# A helical minibinder against calmodulin

The starting design is a 68-residue minibinder with three helices, set against calmodulin, a calcium-sensing protein, from Eimeriorina.

Target sequence: MASTARLREAFALFDRDGDGELTASEALLALRSTGVVVSSEESDGMPASMSWEQFEGWVSKKMSGANPEADLIKSFKVFDTKGDGTLSTDELTQVIKTLGDLLTDDEVDKMIQDADPNKTGRINYAQFVKVLLSN

Starting design: SNLEKIRELMKEVRNVDEEEQDILFNEAFDLAYGLEEEYGDKELSKRMVALLMIIKAWPKKIWRKEHN

Structure prediction before any mutation:
Amino acid sequence: MASTARLREAFALFDRDGDGELTASEALLALRSTGVVVSSEESDGMPASMSWEQFEGWVSKKMSGANPEADLIKSFKVFDTKGDGTLSTDELTQVIKTLGDLLTDDEVDKMIQDADPNKTGRINYAQFVKVLLSN
Amino acid sequence: SNLEKIRELMKEVRNVDEEEQDILFNEAFDLAYGLEEEYGDKELSKRMVALLMIIKAWPKKIWRKEHN
């Protein structure tokens, strides 16, 4: 979680004019530099410009409302093309390979086994998120 | 490209302790957000960020190393 000091430093870095305000895109860059994850839905709701006080308030509101279960469910939902609360294990494997081959075949197999232990071919990701967070 | 850099970071995450893993994931998230600017493709950026969130949250037995 980013500290206030890191956020202030990032804000100042991206405030190119030194006028005390960032555009929405500059604010996104500042947030990314501190490791704050911002969904596209959240970014679409950002003001067109923000003072430091507005930026800090926006981050505080985001952090006070943080729900890691809901955030992970939203992440899985990005890949749920049917919108039915499940992913096929094949689709998840293809996403991992297509987006950058970020995991080894063994790691993917373990992820699938953890997510689909009964080998149904489908992942109920809301249920799996609860498993991920309980560990 | 940012995609290649993300791949390199994910290779490195397997060789470092948990504290450093958080640093590498943060760098990967930064690069993933930059995909929208780099490719003009909001969906690519959204999908990569979502995937990194999932991978980071996965029980760390897959790639966590014990460093003493």

Helix 3 makes most of the contact, laying Ala50, Leu51, Ile54, Ile55 and Trp58 along a hydrophobic target surface that includes Phe76, Phe79, Leu99 and Met111. Helix 1 meets the target loop around Leu102, and helix 2 rests by the target's Gly35 and Val37. All structures and binding effects here come from computation, with nothing measured.

Each variant is built on the best design so far and compared with it. Changes always name binder residues.

## Helix 3 and the target loop

We begin with p.Leu51Val + p.Trp58Tyr, and predicted binding is about the same. Valine gives up the target's Ile96 and Leu102 but finds Phe79 and Thr98. Tyrosine keeps the hydrogen bond to target Asp114 and most of tryptophan's hydrophobic partners, which suggests a smaller polar aromatic can serve here.

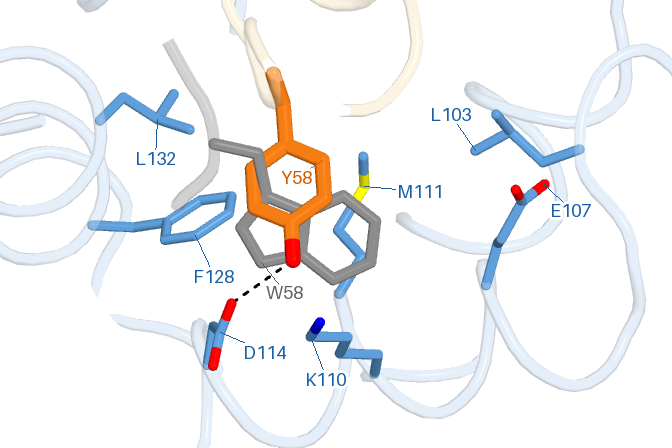
Close-up of p.Trp58Tyr near target Met111, Asp114, Phe128 and Leu132, with the old side chain gray, the new one orange and target residues blue. Only one of the repeated predictions is pictured each time, with dashes for its possible hydrogen bonds; the discussion ignores those that don't recur across predictions.

With p.Leu44Ala + p.Arg47His, predicted binding again holds level, although the pose shifts. Leu44 only grazes target Leu99, so alanine has little to lose. Histidine lies against target Phe79, as arginine does, and adds Val78.

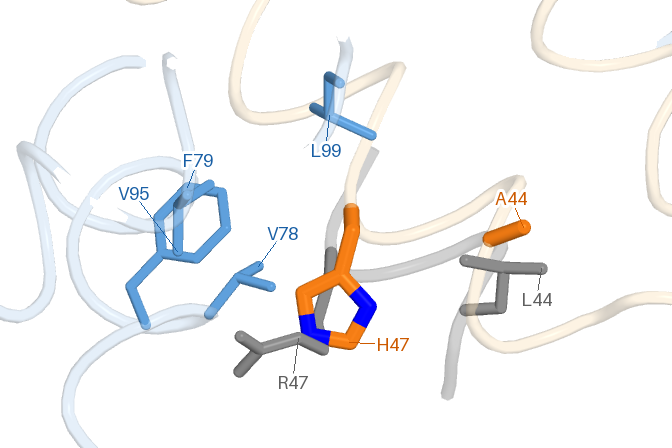
The changes p.Arg47His + p.Leu44Ala, with target Val78, Phe79, Val95 and Leu99.

The pair p.Arg7Lys + p.Lys46Ser makes no real difference to predicted binding. Lys7 stays beside target Gly100 without arginine's hydrogen bond to its backbone, and Ser46 falls short of target Val78. Both lost contacts seem dispensable in this setting.

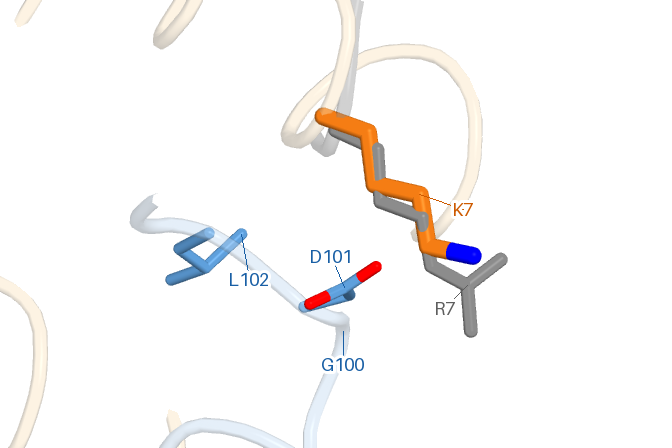
The change p.Arg7Lys beside target Gly100, Asp101 and Leu102.

For p.Lys46Leu + p.Ile55Leu, predicted binding is essentially unchanged. Leu46 takes over lysine's contact with target Val78, while Leu55 keeps the target's Leu102 and Leu103 and adds Met111. We still have the starting design as the best so far.

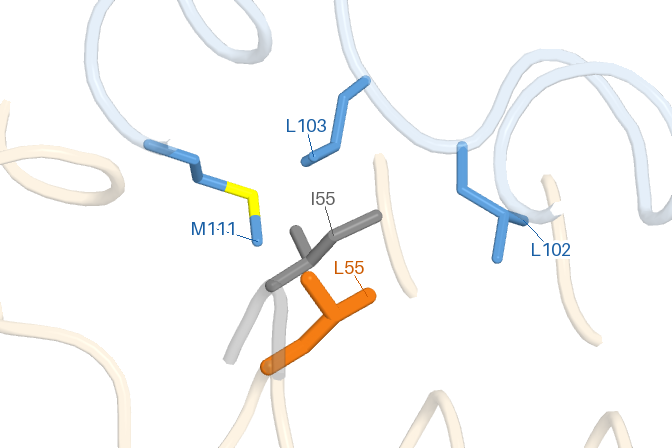
The change p.Ile55Leu with target Leu102, Leu103 and Met111.

## The end of helix 3

Next is p.Pro59Phe + p.Ile62Glu, and predicted binding is much stronger. Pro59 touches target Asn135, whereas phenylalanine lies against Leu103 and Glu107. Removing proline also restores a backbone NH, which may steady the helix, and the binder's Lys61 gains a hydrogen bond to the backbone of target Ser134. Glu62 loses isoleucine's contact with target Glu107 and sits near the like-charged Asp114. Phenylalanine looks the likelier contributor, but neither change is tested alone. Both are carried forward.

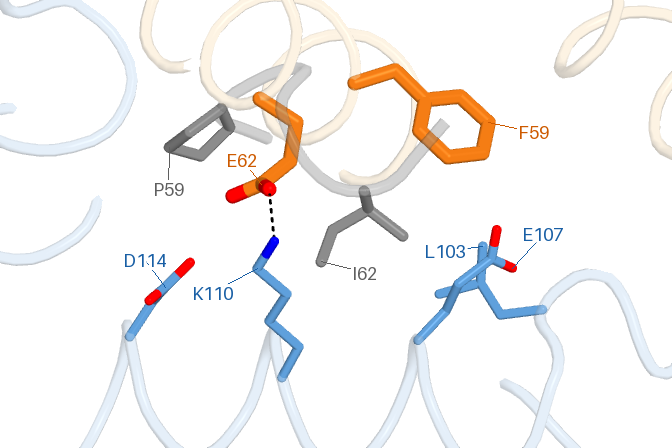
The changes p.Pro59Phe + p.Ile62Glu near target Leu103, Glu107, Lys110 and Asp114, with the old binder laid onto the new pose.

## Around the target's phenylalanines and Leu102

The combination p.Tyr33Lys + p.Ala50Phe is predicted to diminish binding. In helix 2, tyrosine touches the target's Arg32, Val37 and Val38 and hydrogen-bonds to the Val38 backbone; lysine keeps none of this. Phe50 trades target Val78 for Phe76, the pose shifts, and the binder's Ile54 loses target Ser75 and Phe79. The ring may be too bulky for alanine's place.

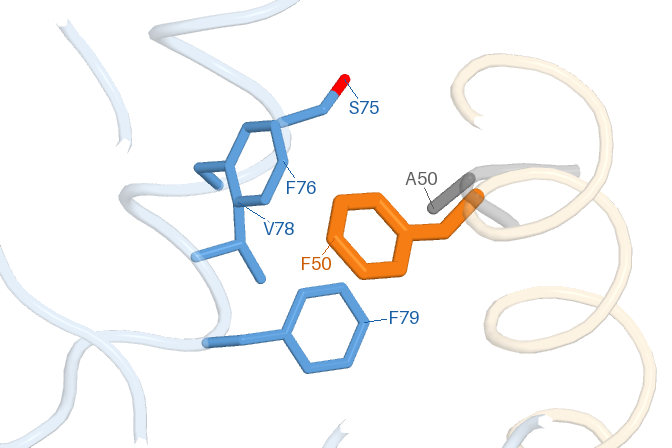
The change p.Ala50Phe among target Ser75, Phe76, Val78 and Phe79.

Under p.Arg14Ser + p.Ile54Phe, predicted binding is weaker. Serine loses arginine's salt bridge to target Glu107 and its hydrogen bond to the Leu102 backbone. Phe54 reaches target Leu92 but leaves Ser75. Either the missing polar links or the altered fit could be responsible.

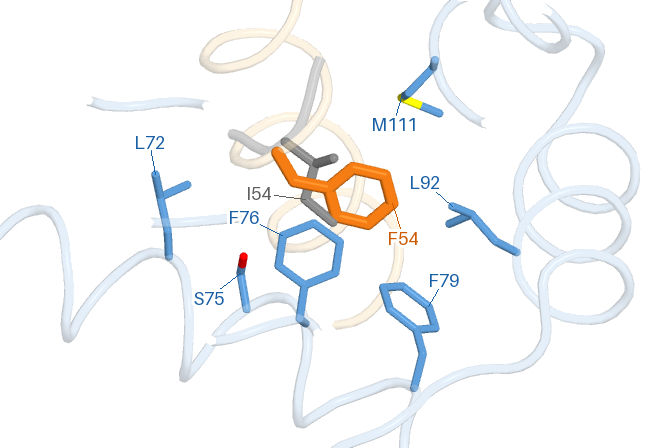
The change p.Ile54Phe with target Ser75, Phe76, Phe79, Leu92 and Met111.

Then p.Lys11Glu + p.Ile55Leu is predicted to boost binding. Position 11, in helix 1, has no lasting target contact before or after, and Leu55 meets the same target residues as isoleucine, Leu102 and Leu103. Elsewhere, the binder's Met48 gains target Leu102 and its Arg64 hydrogen-bonds to Asn135, while other contacts fade. Since p.Ile55Leu was neutral in another pairing, the contacts offer no clear explanation. This becomes the best design so far.

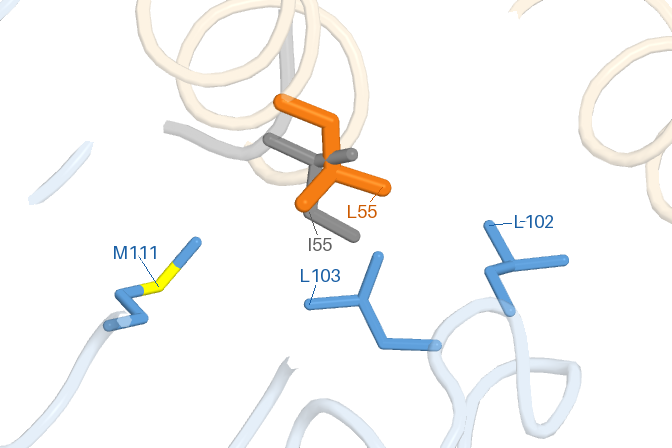
The change p.Ile55Leu beside target Leu102, Leu103 and Met111.

## Along helix 3 and across to helix 1

With p.Trp63Tyr + p.Lys65Leu, predicted binding stays about where it is. Neither aromatic at position 63 maintains a target contact. Leu65 forfeits lysine's salt bridge with target Asp114, so that link near the binder's tail appears to count for little.

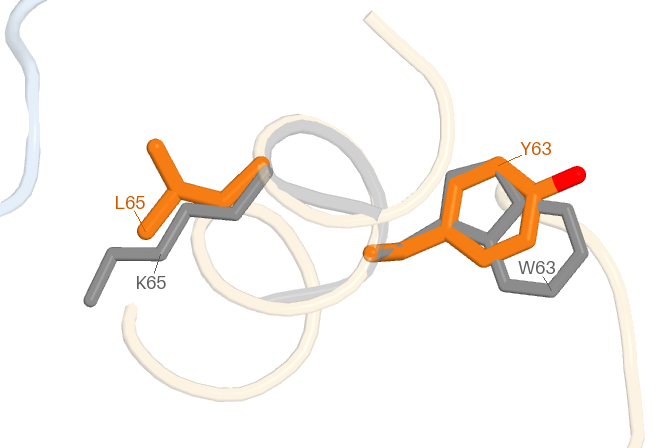
The changes p.Lys65Leu + p.Trp63Tyr, with the old binder laid onto the new pose and no target residue near enough to draw.

For p.Arg47Ile + p.Trp58Ile, predicted binding is much weaker. Ile47 keeps target Phe79 but loses Leu99. Ile58 retains the target's Met111 and Leu132 but cannot span to Glu107 and Lys110 as tryptophan does. Given that tyrosine was tolerated, position 58 probably wants a broad ring, though the change at 47 may share the blame.

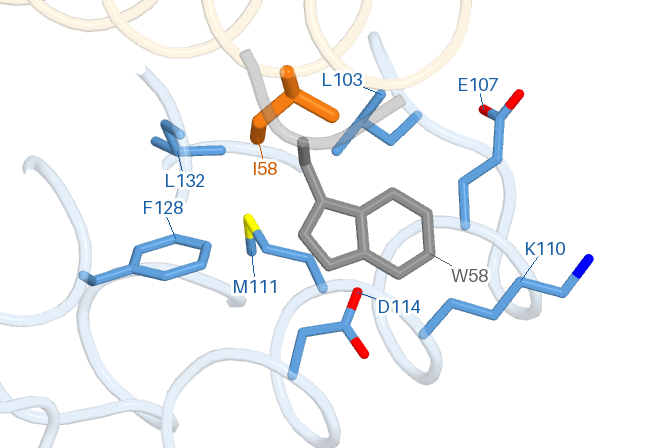
The change p.Trp58Ile with target Glu107, Lys110, Met111, Asp114 and Leu132.

The pair p.Arg14Lys + p.Ile54Leu is predicted to diminish binding sharply. Lysine preserves the salt bridge with target Glu107 but drops the hydrogen bond to the Leu102 backbone. Leu54 keeps target Phe76 and exchanges Ser75 and Phe79 for Met111. Charge and size are conserved, so shape and hydrogen-bonding geometry seem to matter.

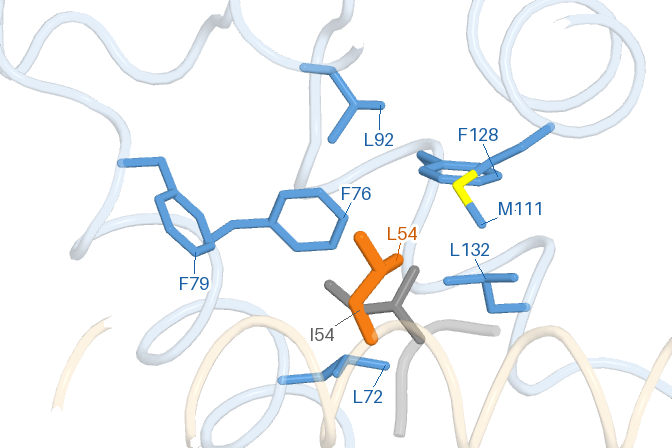
The change p.Ile54Leu among target Phe76, Phe79, Leu92 and Met111.

In helix 1, p.Lys5Arg + p.Met10Ile leaves predicted binding much as it is. Position 5 stays clear of the target, and isoleucine takes over methionine's hydrophobic contact with target Leu102.

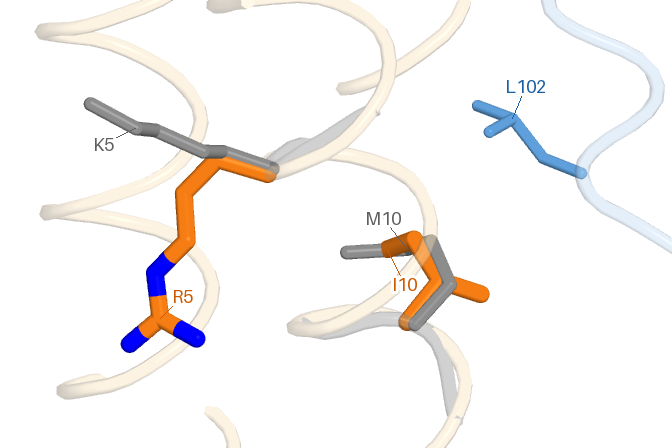
The changes p.Met10Ile + p.Lys5Arg with target Leu102, the old binder laid onto the new pose.

Back in helix 3, p.Arg47Pro + p.Met48Thr makes predicted binding weaker. Pro47 keeps target Phe79 but loses Leu99, and proline can disturb a helix. Threonine only brushes target Leu99, where methionine covers both Leu99 and Leu102. Together they plausibly leave this hydrophobic loop less well covered.

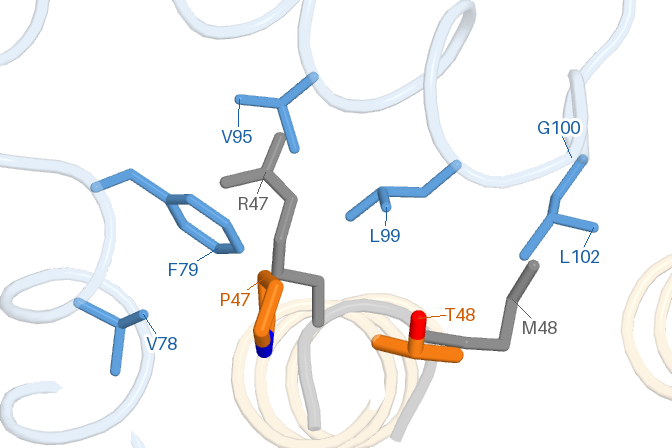
The changes p.Arg47Pro + p.Met48Thr near target Phe79, Leu99 and Leu102.

With p.Met10Leu + p.Val49Ile, predicted binding is comparable. Leu10 makes a fainter contact with target Leu102 than methionine, and position 49 engages the target in neither form. Position 10 seems to accept several aliphatic shapes.

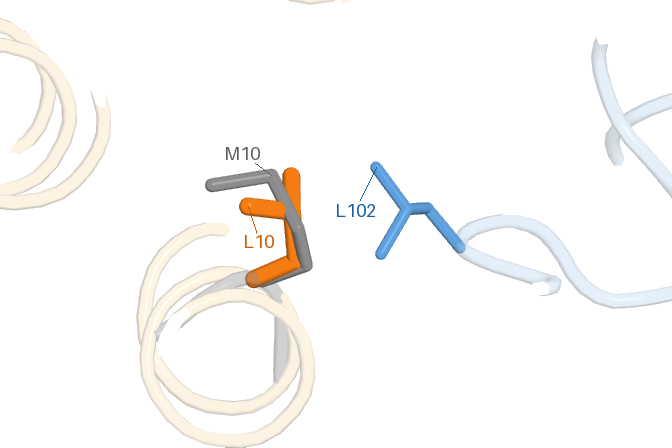
The change p.Met10Leu beside target Leu102, with the old binder laid onto the new pose.

Now p.Leu52Tyr + p.Lys61Phe is predicted to diminish binding greatly. Tyr52 meets target Leu102 more fully than leucine does, but the binder's Met48 loses that contact. Phe61 stays against the target's Val131 and Leu132 and adds Asp114, yet lysine's hydrogen bonds to Val131 and Ser134 disappear, as does the one from binder Arg64 to target Asn135. Losing this polar network is a likely cause.

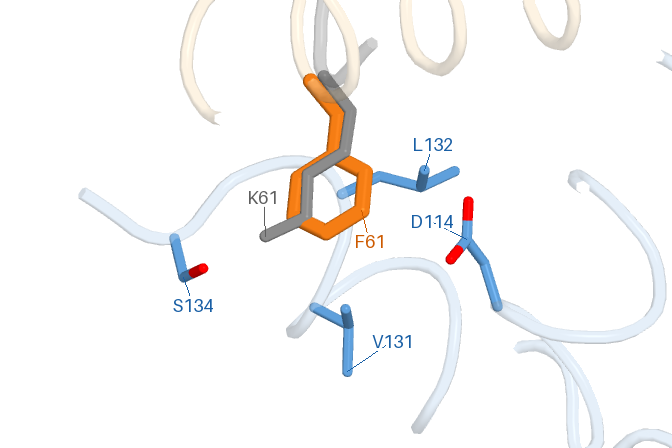
The change p.Lys61Phe with target Asp114, Val131, Leu132 and Ser134.

After p.Met48Trp + p.Ile54Tyr, predicted binding is far weaker. Trp48 keeps methionine's target partners, Leu99 and Leu102. Tyr54 reaches the target's Leu92, Met111, Phe128 and Leu132 but abandons Ser75 and Phe79. Every replacement at 54 loses Ser75, which hints that isoleucine's branched shape suits the site, although each comes with a second change.

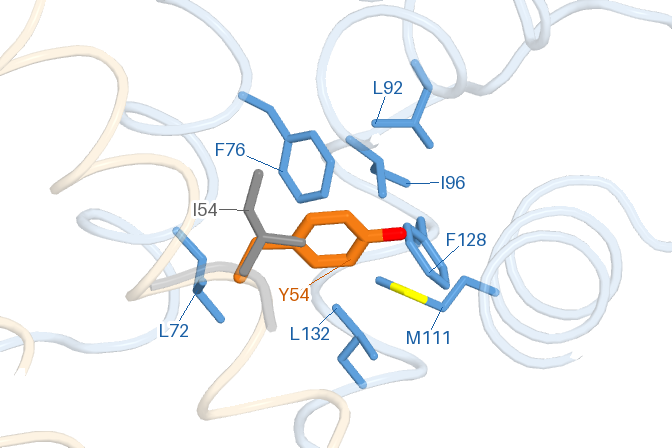
The change p.Ile54Tyr among target Phe76, Leu92, Met111, Phe128 and Leu132.

For p.Arg7Lys + p.Ala50Phe, predicted binding is much weaker. Lys7 keeps target Leu102 and adds Asp101. Phe50 exchanges target Val78 for Phe76 and Val95, and the binder's Ile54 again loses target Ser75 and Phe79. Because p.Arg7Lys was tolerated earlier, crowding by the ring is the more probable explanation.

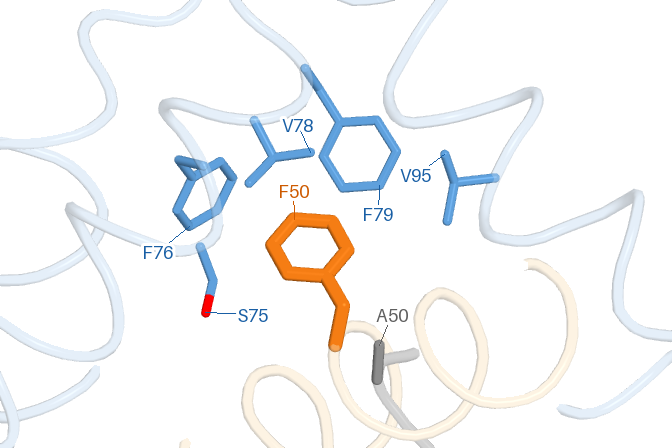
The change p.Ala50Phe with target Ser75, Phe76, Val78, Phe79 and Val95.

With p.Met10Ile + p.Leu31Ser, predicted binding is stronger, and both changes are kept. Ile10 touches target Leu102 just as methionine does, and position 31, in helix 2, has no persistent target contact either way. The earlier variant with p.Met10Ile was neutral, which points toward Ser31 or the combination, but the contacts do not explain the gain.

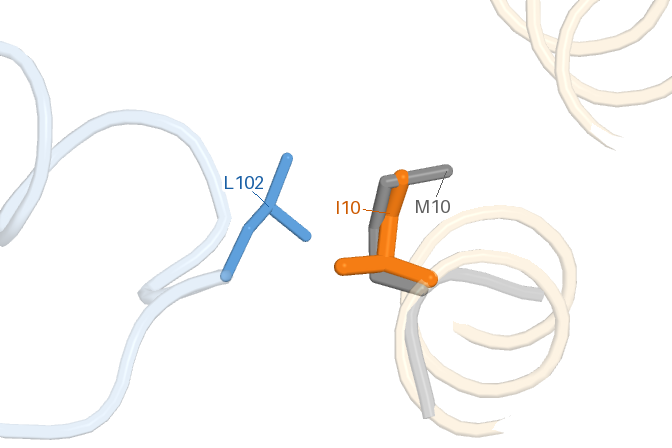
The change p.Met10Ile next to target Leu102, with the old binder laid onto the new pose.

## The whole interface

That last variant is the best overall. It carries p.Met10Ile + p.Lys11Glu + p.Leu31Ser + p.Ile55Leu + p.Pro59Phe + p.Ile62Glu, and its predicted binding is much stronger than the starting design's, with a confidently modelled interface. Here Glu62 forms a salt bridge with target Lys110, while remaining close to Asp114.

Final design: SNLEKIRELIEEVRNVDEEEQDILFNEAFDSAYGLEEEYGDKELSKRMVALLMILKAWFKKEWRKEHN

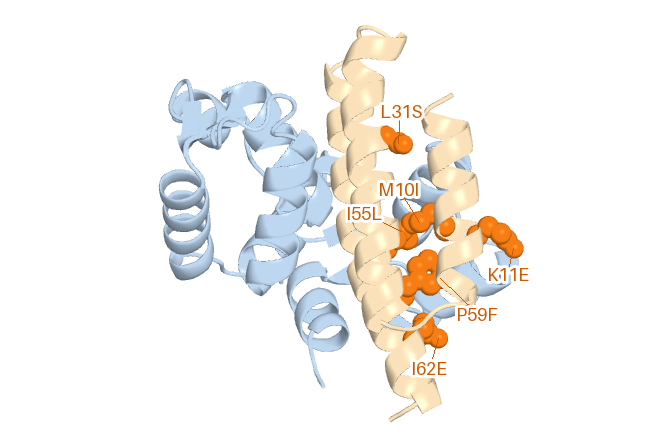
The whole final complex, with the target pale blue, the binder pale orange and side chains that differ from the start as orange spheres.

So what does this calmodulin want? With the caution that changes come in pairs, the predictions favor a closely fitted hydrophobic face on helix 3. That means a small Ala50 and a branched Ile54 against target Ser75 and Phe79, methionine at 48 by target Leu99, leucine or isoleucine at 55 by target Leu102 and Leu103, and a broad aromatic at 58 over target Met111 and Leu132. The largest predicted gain comes from Phe59 together with Glu62.

Around that face, the predictions favor an aliphatic residue at 10, Arg14 linking target Glu107 and the Leu102 backbone, and Lys61 hydrogen-bonding to target Ser134. Glu11 and Ser31 accompany gains for unclear reasons. They argue against a ring at 50, leucine or aromatics at 54, a small aliphatic at 58, proline at 47, and giving up the hydrogen bonds at 14 and 61.